Our target was the DUF3572 domain-containing protein from Jannaschia.

Target sequence, possibly a single domain: MTQDHAEVIALGALGWLAEADLLDTFMSATGAERDAIRAAAESPEFLGAVLDFALMDDTWVRGICDAQNLSYDSLLRARAALPGGDLPHWT

Starting nanobody, numbered sequentially along the chain: EVQLVESGGGLVQAGGSLRLFCAASGFTLSNYQVAWLRQAPGKRREWVALIKKSGGTLYADSVKDRFTISRDNAKNTVSLQMNSLKPEDTAIYFCARNLNDDELLWGQGTQVTVSS

Co-folded model of the target and the binder:
Amino acid sequence: MTQDHAEVIALGALGWLAEADLLDTFMSATGAERDAIRAAAESPEFLGAVLDFALMDDTWVRGICDAQNLSYDSLLRARAALPGGDLPHWT
Amino acid sequence: EVQLVESGGGLVQAGGSLRLFCAASGFTLSNYQVAWLRQAPGKRREWVALIKKSGGTLYADSVKDRFTISRDNAKNTVSLQMNSLKPEDTAIYFCARNLNDDELLWGQGTQVTVSS
Repeated sequence: MTQDHAEVIALGALGWLAEADLLDTFMSATGAERDAIRAAAESPEFLGAVLDFALMDDTWVRGICDAQNLSYDSLLRARAALPGGDLPHWT
Repeated sequence: EVQLVESGGGLVQAGGSLRLFCAASGFTLSNYQVAWLRQAPGKRREWVALIKKSGGTLYADSVKDRFTISRDNAKNTVSLQMNSLKPEDTAIYFCARNLNDDELLWGQGTQVTVSS
């Protein structure tokens, strides 16, 4: 999976979280500020954090993947393709 | 066989407008989330705009309020209206959907060149 593909998946996840009314929960969990989210969405590091948050709940993972026509382990693979999200032993 | 074909690119002066089109064949495009990405010379491909199956949209901060992504389900297309174009918008533009879990489906791209 390429980084640009993983970024598109993470953007879909961000949009899904917004539609599910989970952005406030995301901001509380990560310290992200609402006004900074749009600019931060251009950052692969921030998109990695979006996936870290989404991966905390299997129901969120299923909703996100169904919305993008993806299998449910795709978010974990997308996280691994983004900066700072993969542990060294994953490589 | 499934295909996406980008069109509508060209040369335009700064401040001008272009409308790009993404045409799908072999599948129903409204069943998929679609993204526009662009690649400028010497840069990696970056996302520009996204439209979800629900119709919700997201934009990169650099293009917000200037670009509009929309669907035309009757024509099986997605379009990108680009207004107030800047030289920094010069790139090859691609539309994309998920092909599978590991790959994007995209076309050959369409060149947009914005002169000062």

Every structure and binding outcome here was predicted computationally, and none has been measured.

## Round 1: Position 50

Introduced into the starting design, our initial reference, L50Q produced a large loss in predicted binding. Leu50 in CDR2 had only grazed the target's Val8, Leu11 and Gly12, yet with glutamine no reliable complex could be modelled. A polar amide may have been ill suited to that greasy helical surface.

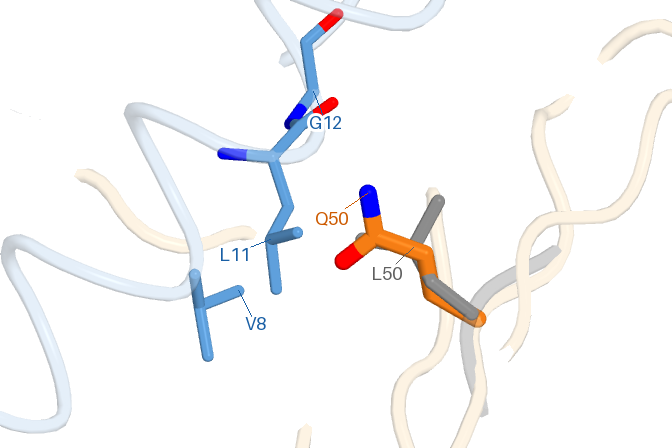
L50Q laid onto the earlier pose near Val8, Leu11 and Gly12, with the old side chain gray, the new one orange and target residues blue. These views use one predicted model apiece and draw its polar contacts as dashes; the description keeps to bonds found in a majority of the models.

## Round 2: Positions 52 and 102

We evaluated K52Q+D102Y. This binder was predicted to bind more strongly than the reference, and took its place. In CDR2, Gln52 stayed against the target's Gly15 but gave up lysine's salt bridge to Glu19. In CDR3, Tyr102 kept the backbone hydrogen bond to the target's His5 and traded a salt bridge with Arg77 for packing against it. Evidently those charge pairs were dispensable, though neither substitution could be credited alone.

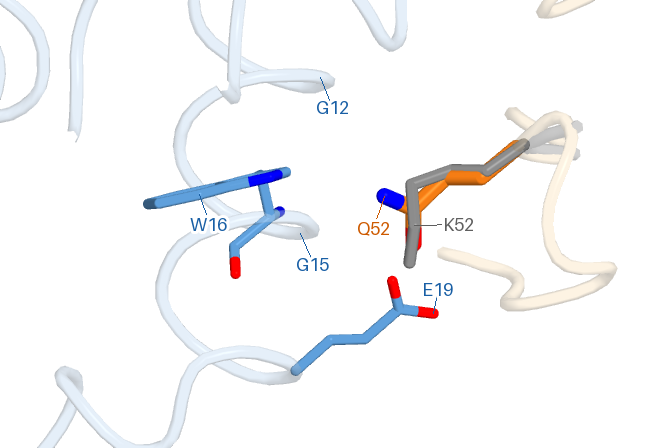
K52Q beside the target's Gly15 and Glu19.

## Round 3: Position 52

When Q52Y was introduced, the modelled complex was weaker. Tyrosine kept the contact with the target's Gly15, packed against Leu11 and hydrogen-bonded to its backbone. However, the binder's Lys53 lost its bond to the target's Asp66 backbone, and other contacts rearranged. The bulky ring may have unsettled its neighbours, and Gln52 stayed.

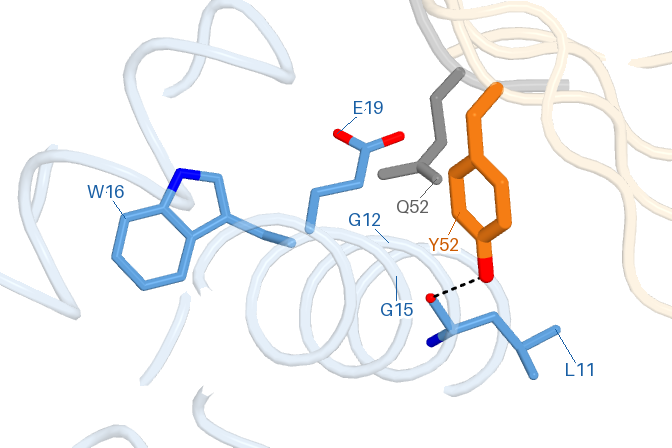
Q52Y near the target's Leu11 and Gly15.

## Round 4: Position 104

L104F produced a gain in predicted binding and became the reference. Leucine at this CDR3 position had rested on the target's His5, while phenylalanine reached both His5 and Val8. Because this substitution came alone, the credit was clear. The larger, flat ring probably covered more of the helix face.

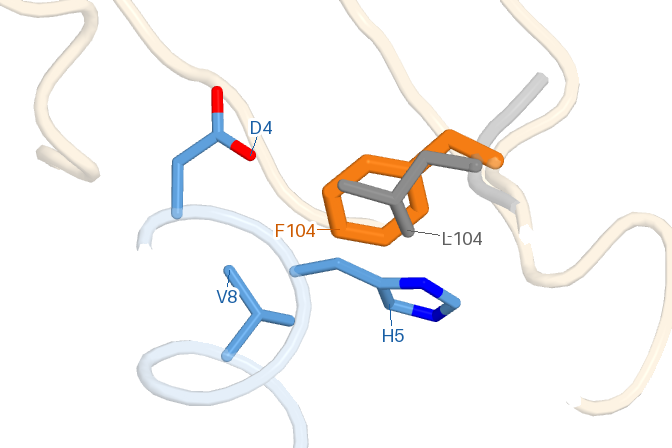
L104F against the target's His5 and Val8.

## Round 5: Positions 98 and 101

We tested N98W+D101H. This binder was expected to bind far more weakly than the reference, and had no dependable pose. In CDR3, Asn98 had hydrogen-bonded to the target's His5 and the Gln68 backbone, while Asp101 had bonded to Ser71 and Ser74 and formed a salt bridge with Arg77. Putting rings in place of both small polar residues plausibly dismantled that network.

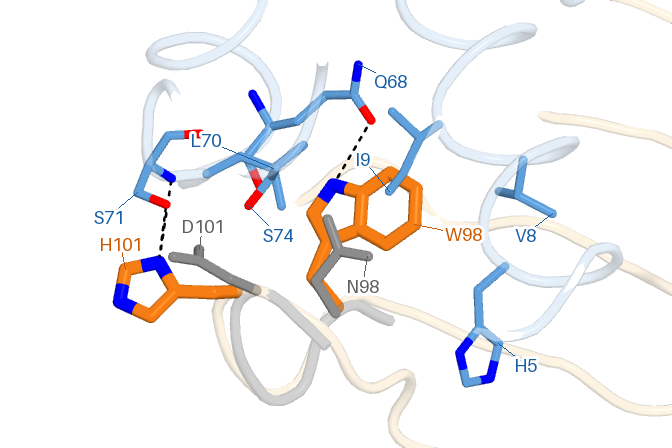
N98W+D101H among the target's His5, Gln68, Ser71 and Ser74.

## Round 6: Positions 53 and 101

With K53N+D101E, the predicted complex was much weaker. In CDR2, Asn53 bonded to the backbone of the target's Ala67, where lysine had reached that of Asp66. Glu101 kept the negative charge but lost the bonds to the target's Ser71 and Ser74 and the Arg77 salt bridge, while remaining near the like-charged Asp73. One extra methylene may have misplaced the carboxylate, although the change at 53 could also have contributed.

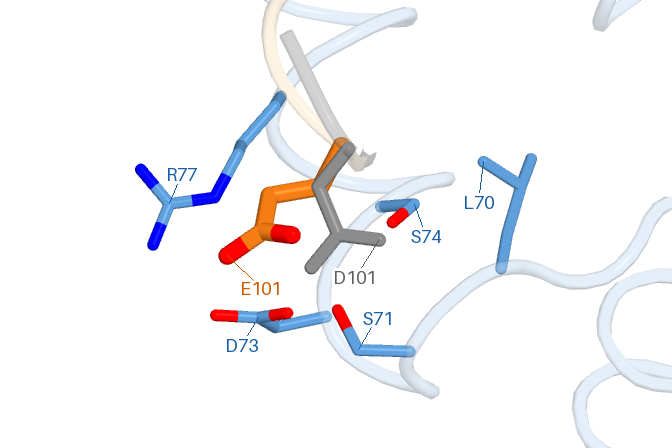
D101E near the target's Ser71, Asp73, Ser74 and Arg77.

## Round 7: Positions 35 and 52

Introduced into the reference, A35N+Q52M improved predicted binding, and we carried both forward. Met52 lay against the target's Gly15 and also reached Glu19. A flexible, nonpolar chain can suit the flat patch that glycine leaves on a helix. In CDR1, Asn35 made less contact with the target's Val8 than alanine had, while the binder's framework Arg44 gained a salt bridge to the target's Asp4. Each substitution's share remained unknown.

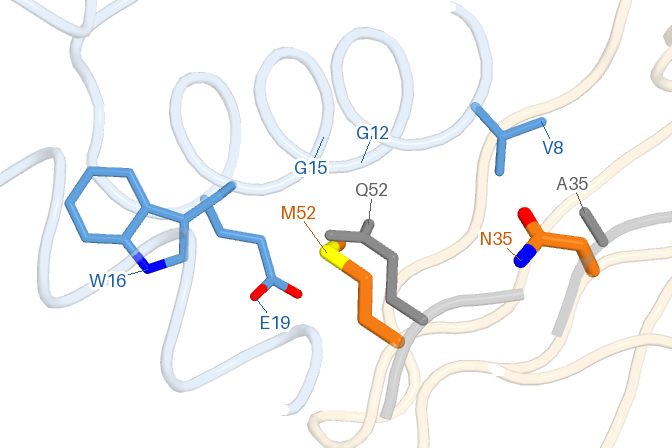
A35N+Q52M near the target's Val8, Gly15 and Glu19.

## Round 8: Positions 33 and 53

We evaluated Q33L+K53I. This binder was predicted to bind more weakly than the reference. Leu33 in CDR1 packed on the target's Gln68 as glutamine had, and Ile53 still touched Ala67, but lysine's hydrogen bond to the Asp66 backbone was gone. The exposed carbonyls at this helix end may prefer a donor to a purely hydrocarbon neighbour.

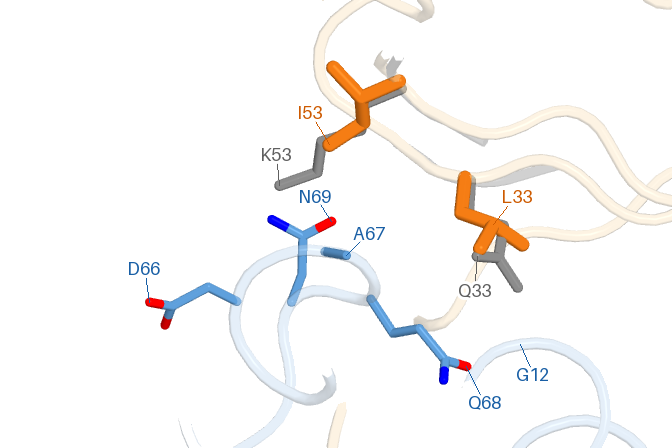
Q33L+K53I beside the target's Asp66, Ala67 and Gln68.

## Round 9: Positions 32 and 52

When Y32H+M52H was introduced, the modelled complex was far weaker. In CDR1, His32 replaced tyrosine's packing on the target's loop residue Asn69 with a hydrogen bond. His52 kept methionine's contacts and added the target's Gly12. The contacts did not explain so large a loss, though a ring at 52 had also fared poorly in round 3.

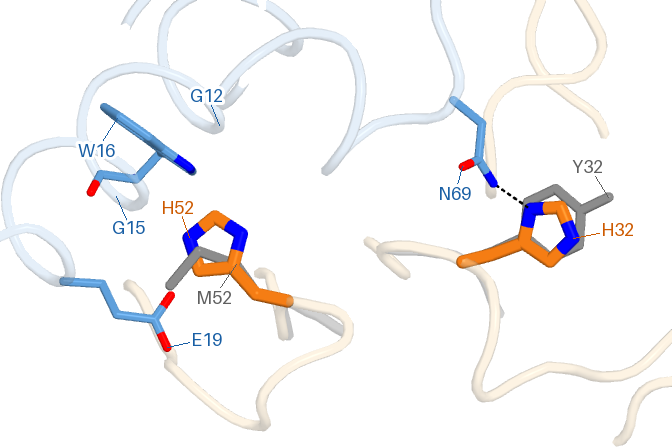
Y32H+M52H near the target's Gly12, Gly15, Glu19 and Asn69.

## Round 10: Positions 32 and 58

Y32L+L58H produced a large drop in predicted binding. Leu32 lost the target's Asn69 and only brushed Ala67. In CDR2, Leu58 had packed on the target's Leu11, whereas histidine sat against Gly15. Giving up both aromatic packing and a leucine-to-leucine contact probably left the interface less well filled.

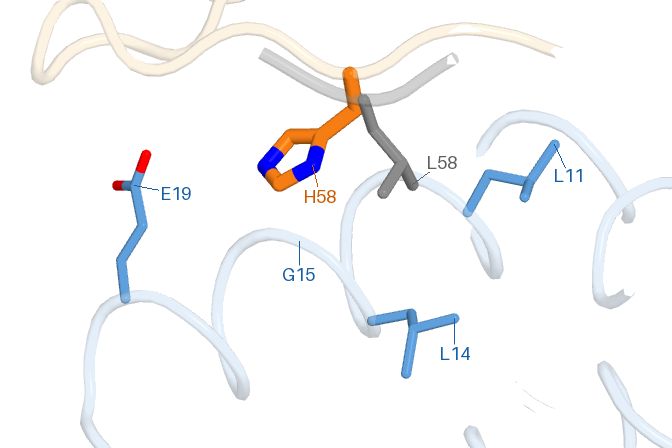
L58H near the target's Leu11 and Gly15.

## Round 11: Positions 32 and 58

We tested Y32G+L58I. This binder was expected to bind much more weakly than the reference. Without a side chain, Gly32 scarcely met the target's Ala67 and Asn69. Ile58, though still hydrophobic, also moved from the target's Leu11 to Gly15, and the binder's Lys53 and Asn98 lost their bonds to the target backbone. Shape may have mattered at 58, but losing Tyr32 confounded the comparison.

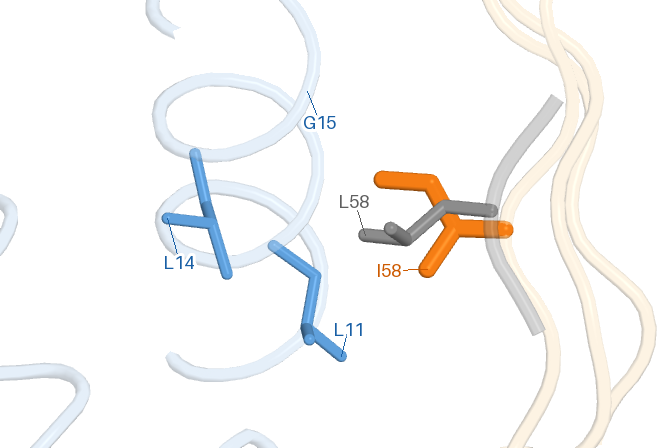
L58I near the target's Leu11 and Gly15.

## Round 12: Positions 53 and 101

With K53E+D101T, the computed complex was far weaker. Glu53 lost the bond to the target's Asp66 backbone and hardly touched Ala67, as one might expect of an acid facing carbonyl oxygens. Thr101 still hydrogen-bonded to the target's Ser71 and Ser74, but its neutral hydroxyl could not form the Arg77 salt bridge. Either loss could have mattered.

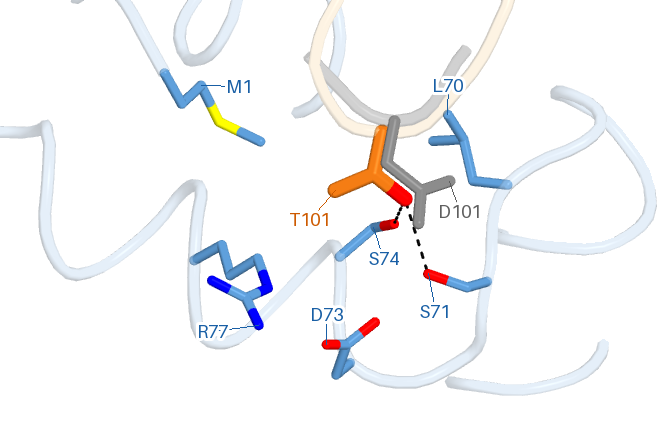
D101T beside the target's Ser71, Ser74 and Arg77.

## Round 13: Position 103

Introduced into the reference, E103S produced essentially no change in predicted binding, and we kept glutamate. Both residues at this CDR3 position hydrogen-bonded to the target's His5 through their own backbone, which probably explained why the side chain mattered so little.

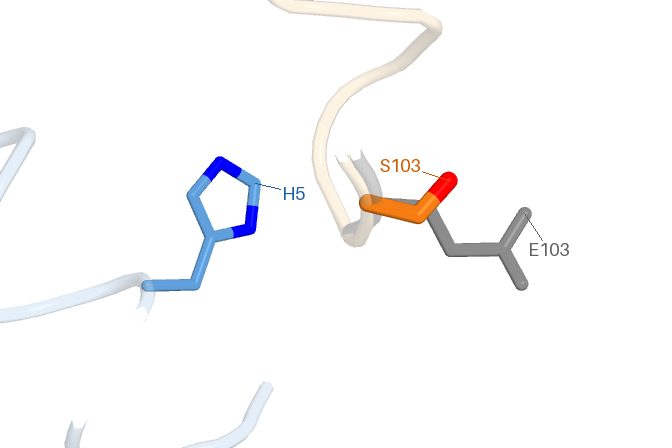
E103S beside the target's His5.

## Round 14: Positions 32 and 54

We evaluated Y32M+S54T. This binder was predicted to bind far more weakly than the reference. Met32 still packed on the target's Asn69, and Thr54 in CDR2 kept serine's hydrogen bond to the target's Glu19 while adding packing there. The contacts offered no clear explanation, but once again a steep decline accompanied the removal of Tyr32.

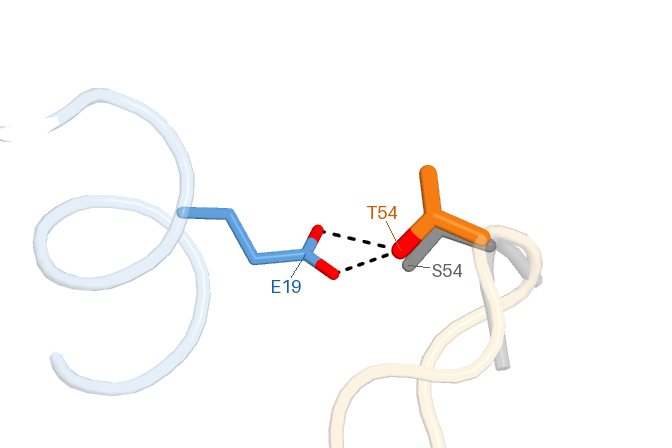
S54T beside the target's Glu19.

## Round 15: Positions 33 and 101

When Q33K+D101P was introduced, predicted binding was much weaker, and no trustworthy pose emerged. Gln33 had rested on the target's Gln68, and lysine brought a charge to that spot. Proline removed the carboxylate that had engaged the target's Ser71, Ser74 and Arg77, and may also have distorted CDR3.

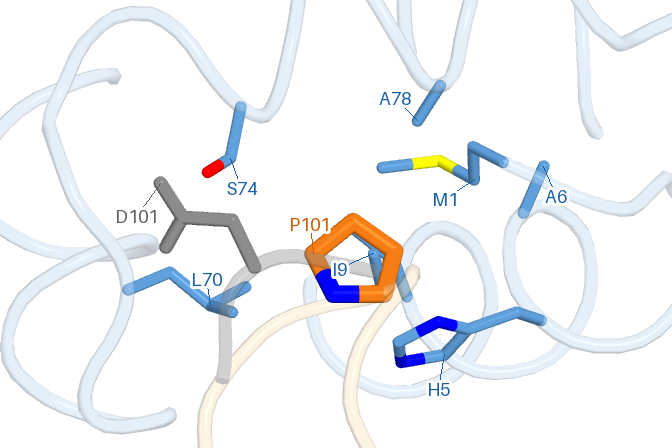
D101P laid onto the earlier pose near the target's His5, Leu70 and Ser74.

## Round 16: Positions 32 and 101

Y32N+D101F produced a large loss in predicted binding. Asn32, like histidine earlier, exchanged packing on the target's Asn69 for a hydrogen bond. Phe101 leaned on the target's Ser71 but had none of aspartate's hydrogen bonds or its salt bridge. A nonpolar ring seemed a poor partner for a site lined with serines and arginine.

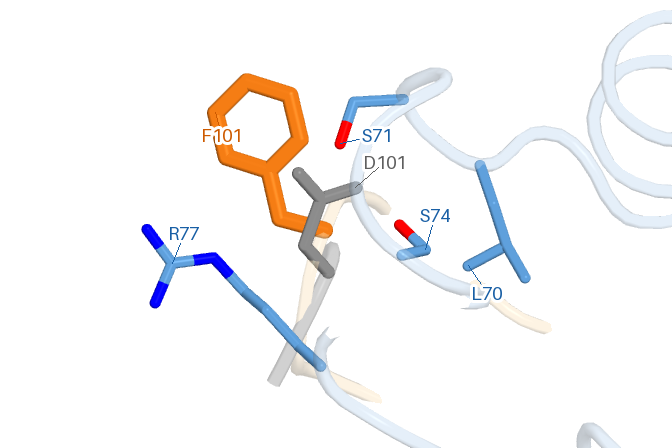
D101F near the target's Ser71, Ser74 and Arg77.

## Round 17: Positions 56 and 104

We tested G56D+F104A. This binder was expected to bind far more weakly than the reference. Gly56 in CDR2 had just skimmed the target's Glu19, and aspartate, perhaps repelled, found no stable contact. Ala104 kept the target's Val8 but lost His5. The whole pose shifted, taking the binder's Tyr32 and Gln33 off the target's Asn69 and Gln68, which was consistent with Phe104 helping to seat the binder.

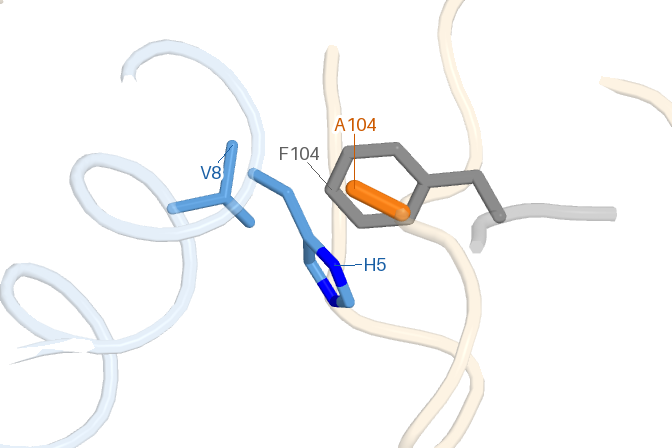
F104A near the target's His5 and Val8.

## Round 18: Positions 35 and 52

With N35A+M52L, the modelled complex was weaker. Ala35 regained its packing on the target's Val8, but Leu52 touched Gly15 without reaching Glu19, and the binder's Arg44 lost its salt bridge to the target's Asp4. This largely reversed the contact changes of round 7. Methionine's longer reach may have helped, though Asn35 could have mattered too.

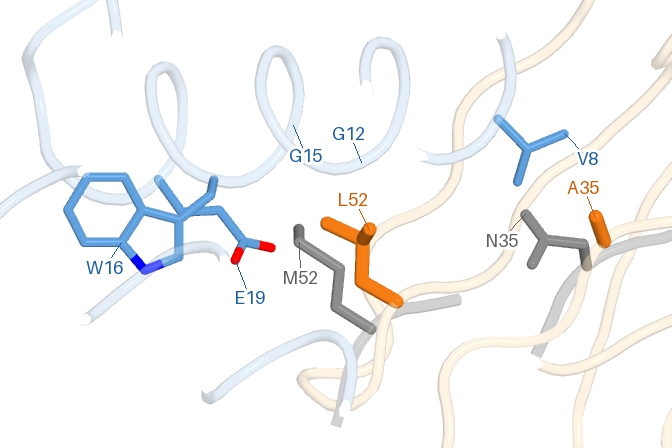
N35A+M52L near the target's Val8, Gly15 and Glu19.

## Round 19: Positions 35 and 104

Introduced into the reference, N35Y+F104D caused a large fall in predicted binding. Tyr35 packed on the target's Val8 where asparagine had only grazed it. Asp104 hydrogen-bonded to the target's His5 but gave up the ring's packing on His5 and Val8, and the binder's Asn98 lost its own bond to His5. A small charged group was probably a poor cover for this patch.

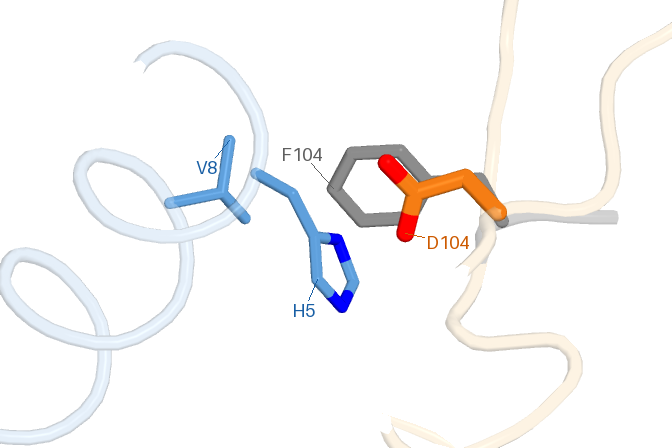
F104D near the target's His5 and Val8.

## What this target wants

The best design was the reference from round 7, carrying A35N+K52M+D102Y+L104F. It had a confidently modelled interface and was predicted to bind far more strongly than the start.

Final sequence: EVQLVESGGGLVQAGGSLRLFCAASGFTLSNYQVNWLRQAPGKRREWVALIMKSGGTLYADSVKDRFTISRDNAKNTVSLQMNSLKPEDTAIYFCARNLNDYEFLWGQGTQVTVSS

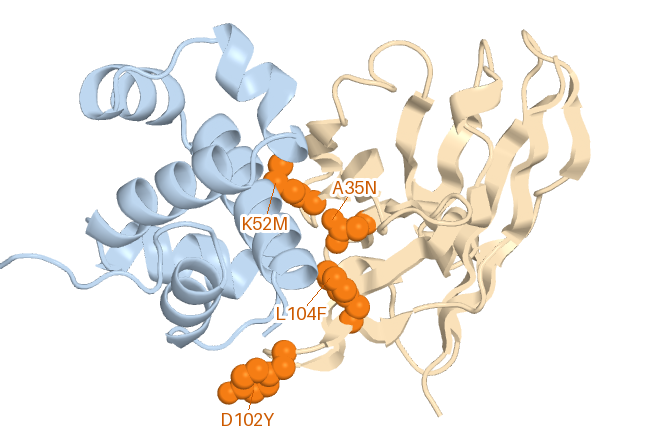
The whole final complex, with the target pale blue, the binder pale orange and side chains that differ from the start as orange spheres.

Along the target's helical face from His5 to Gly15, the predictions favored nonpolar cover: Phe104 over His5 and Val8, Trp47, Leu50 and Leu58 around Leu11, and a flexible Met52 across Gly15 toward Glu19. The gain from Phe104 and the losses from Gln50 and Tyr52 were the clearest lessons, because each was tested alone.

Around the target's Asp66 to Arg77, the predictions favored precisely placed polar groups: Lys53 and Asn98 donating to the backbone, and a short, acidic Asp101 joining Ser71, Ser74 and Arg77. Aromatic residues flanked them, with Tyr32 on the target's Asn69 and Tyr102 on Arg77. Every variant lacking Tyr32 or Asp101 fared far worse, although each carried a second substitution. Position 103, which bonded through its backbone, tolerated serine.

The predictions argued against rings at 52, polar replacements at 50, small or charged residues at 104, and giving up Lys53, Tyr32 or Asp101. They also showed that an added hydrogen bond was no guarantee of a better design, since several variants gained one and still had weaker predicted binding.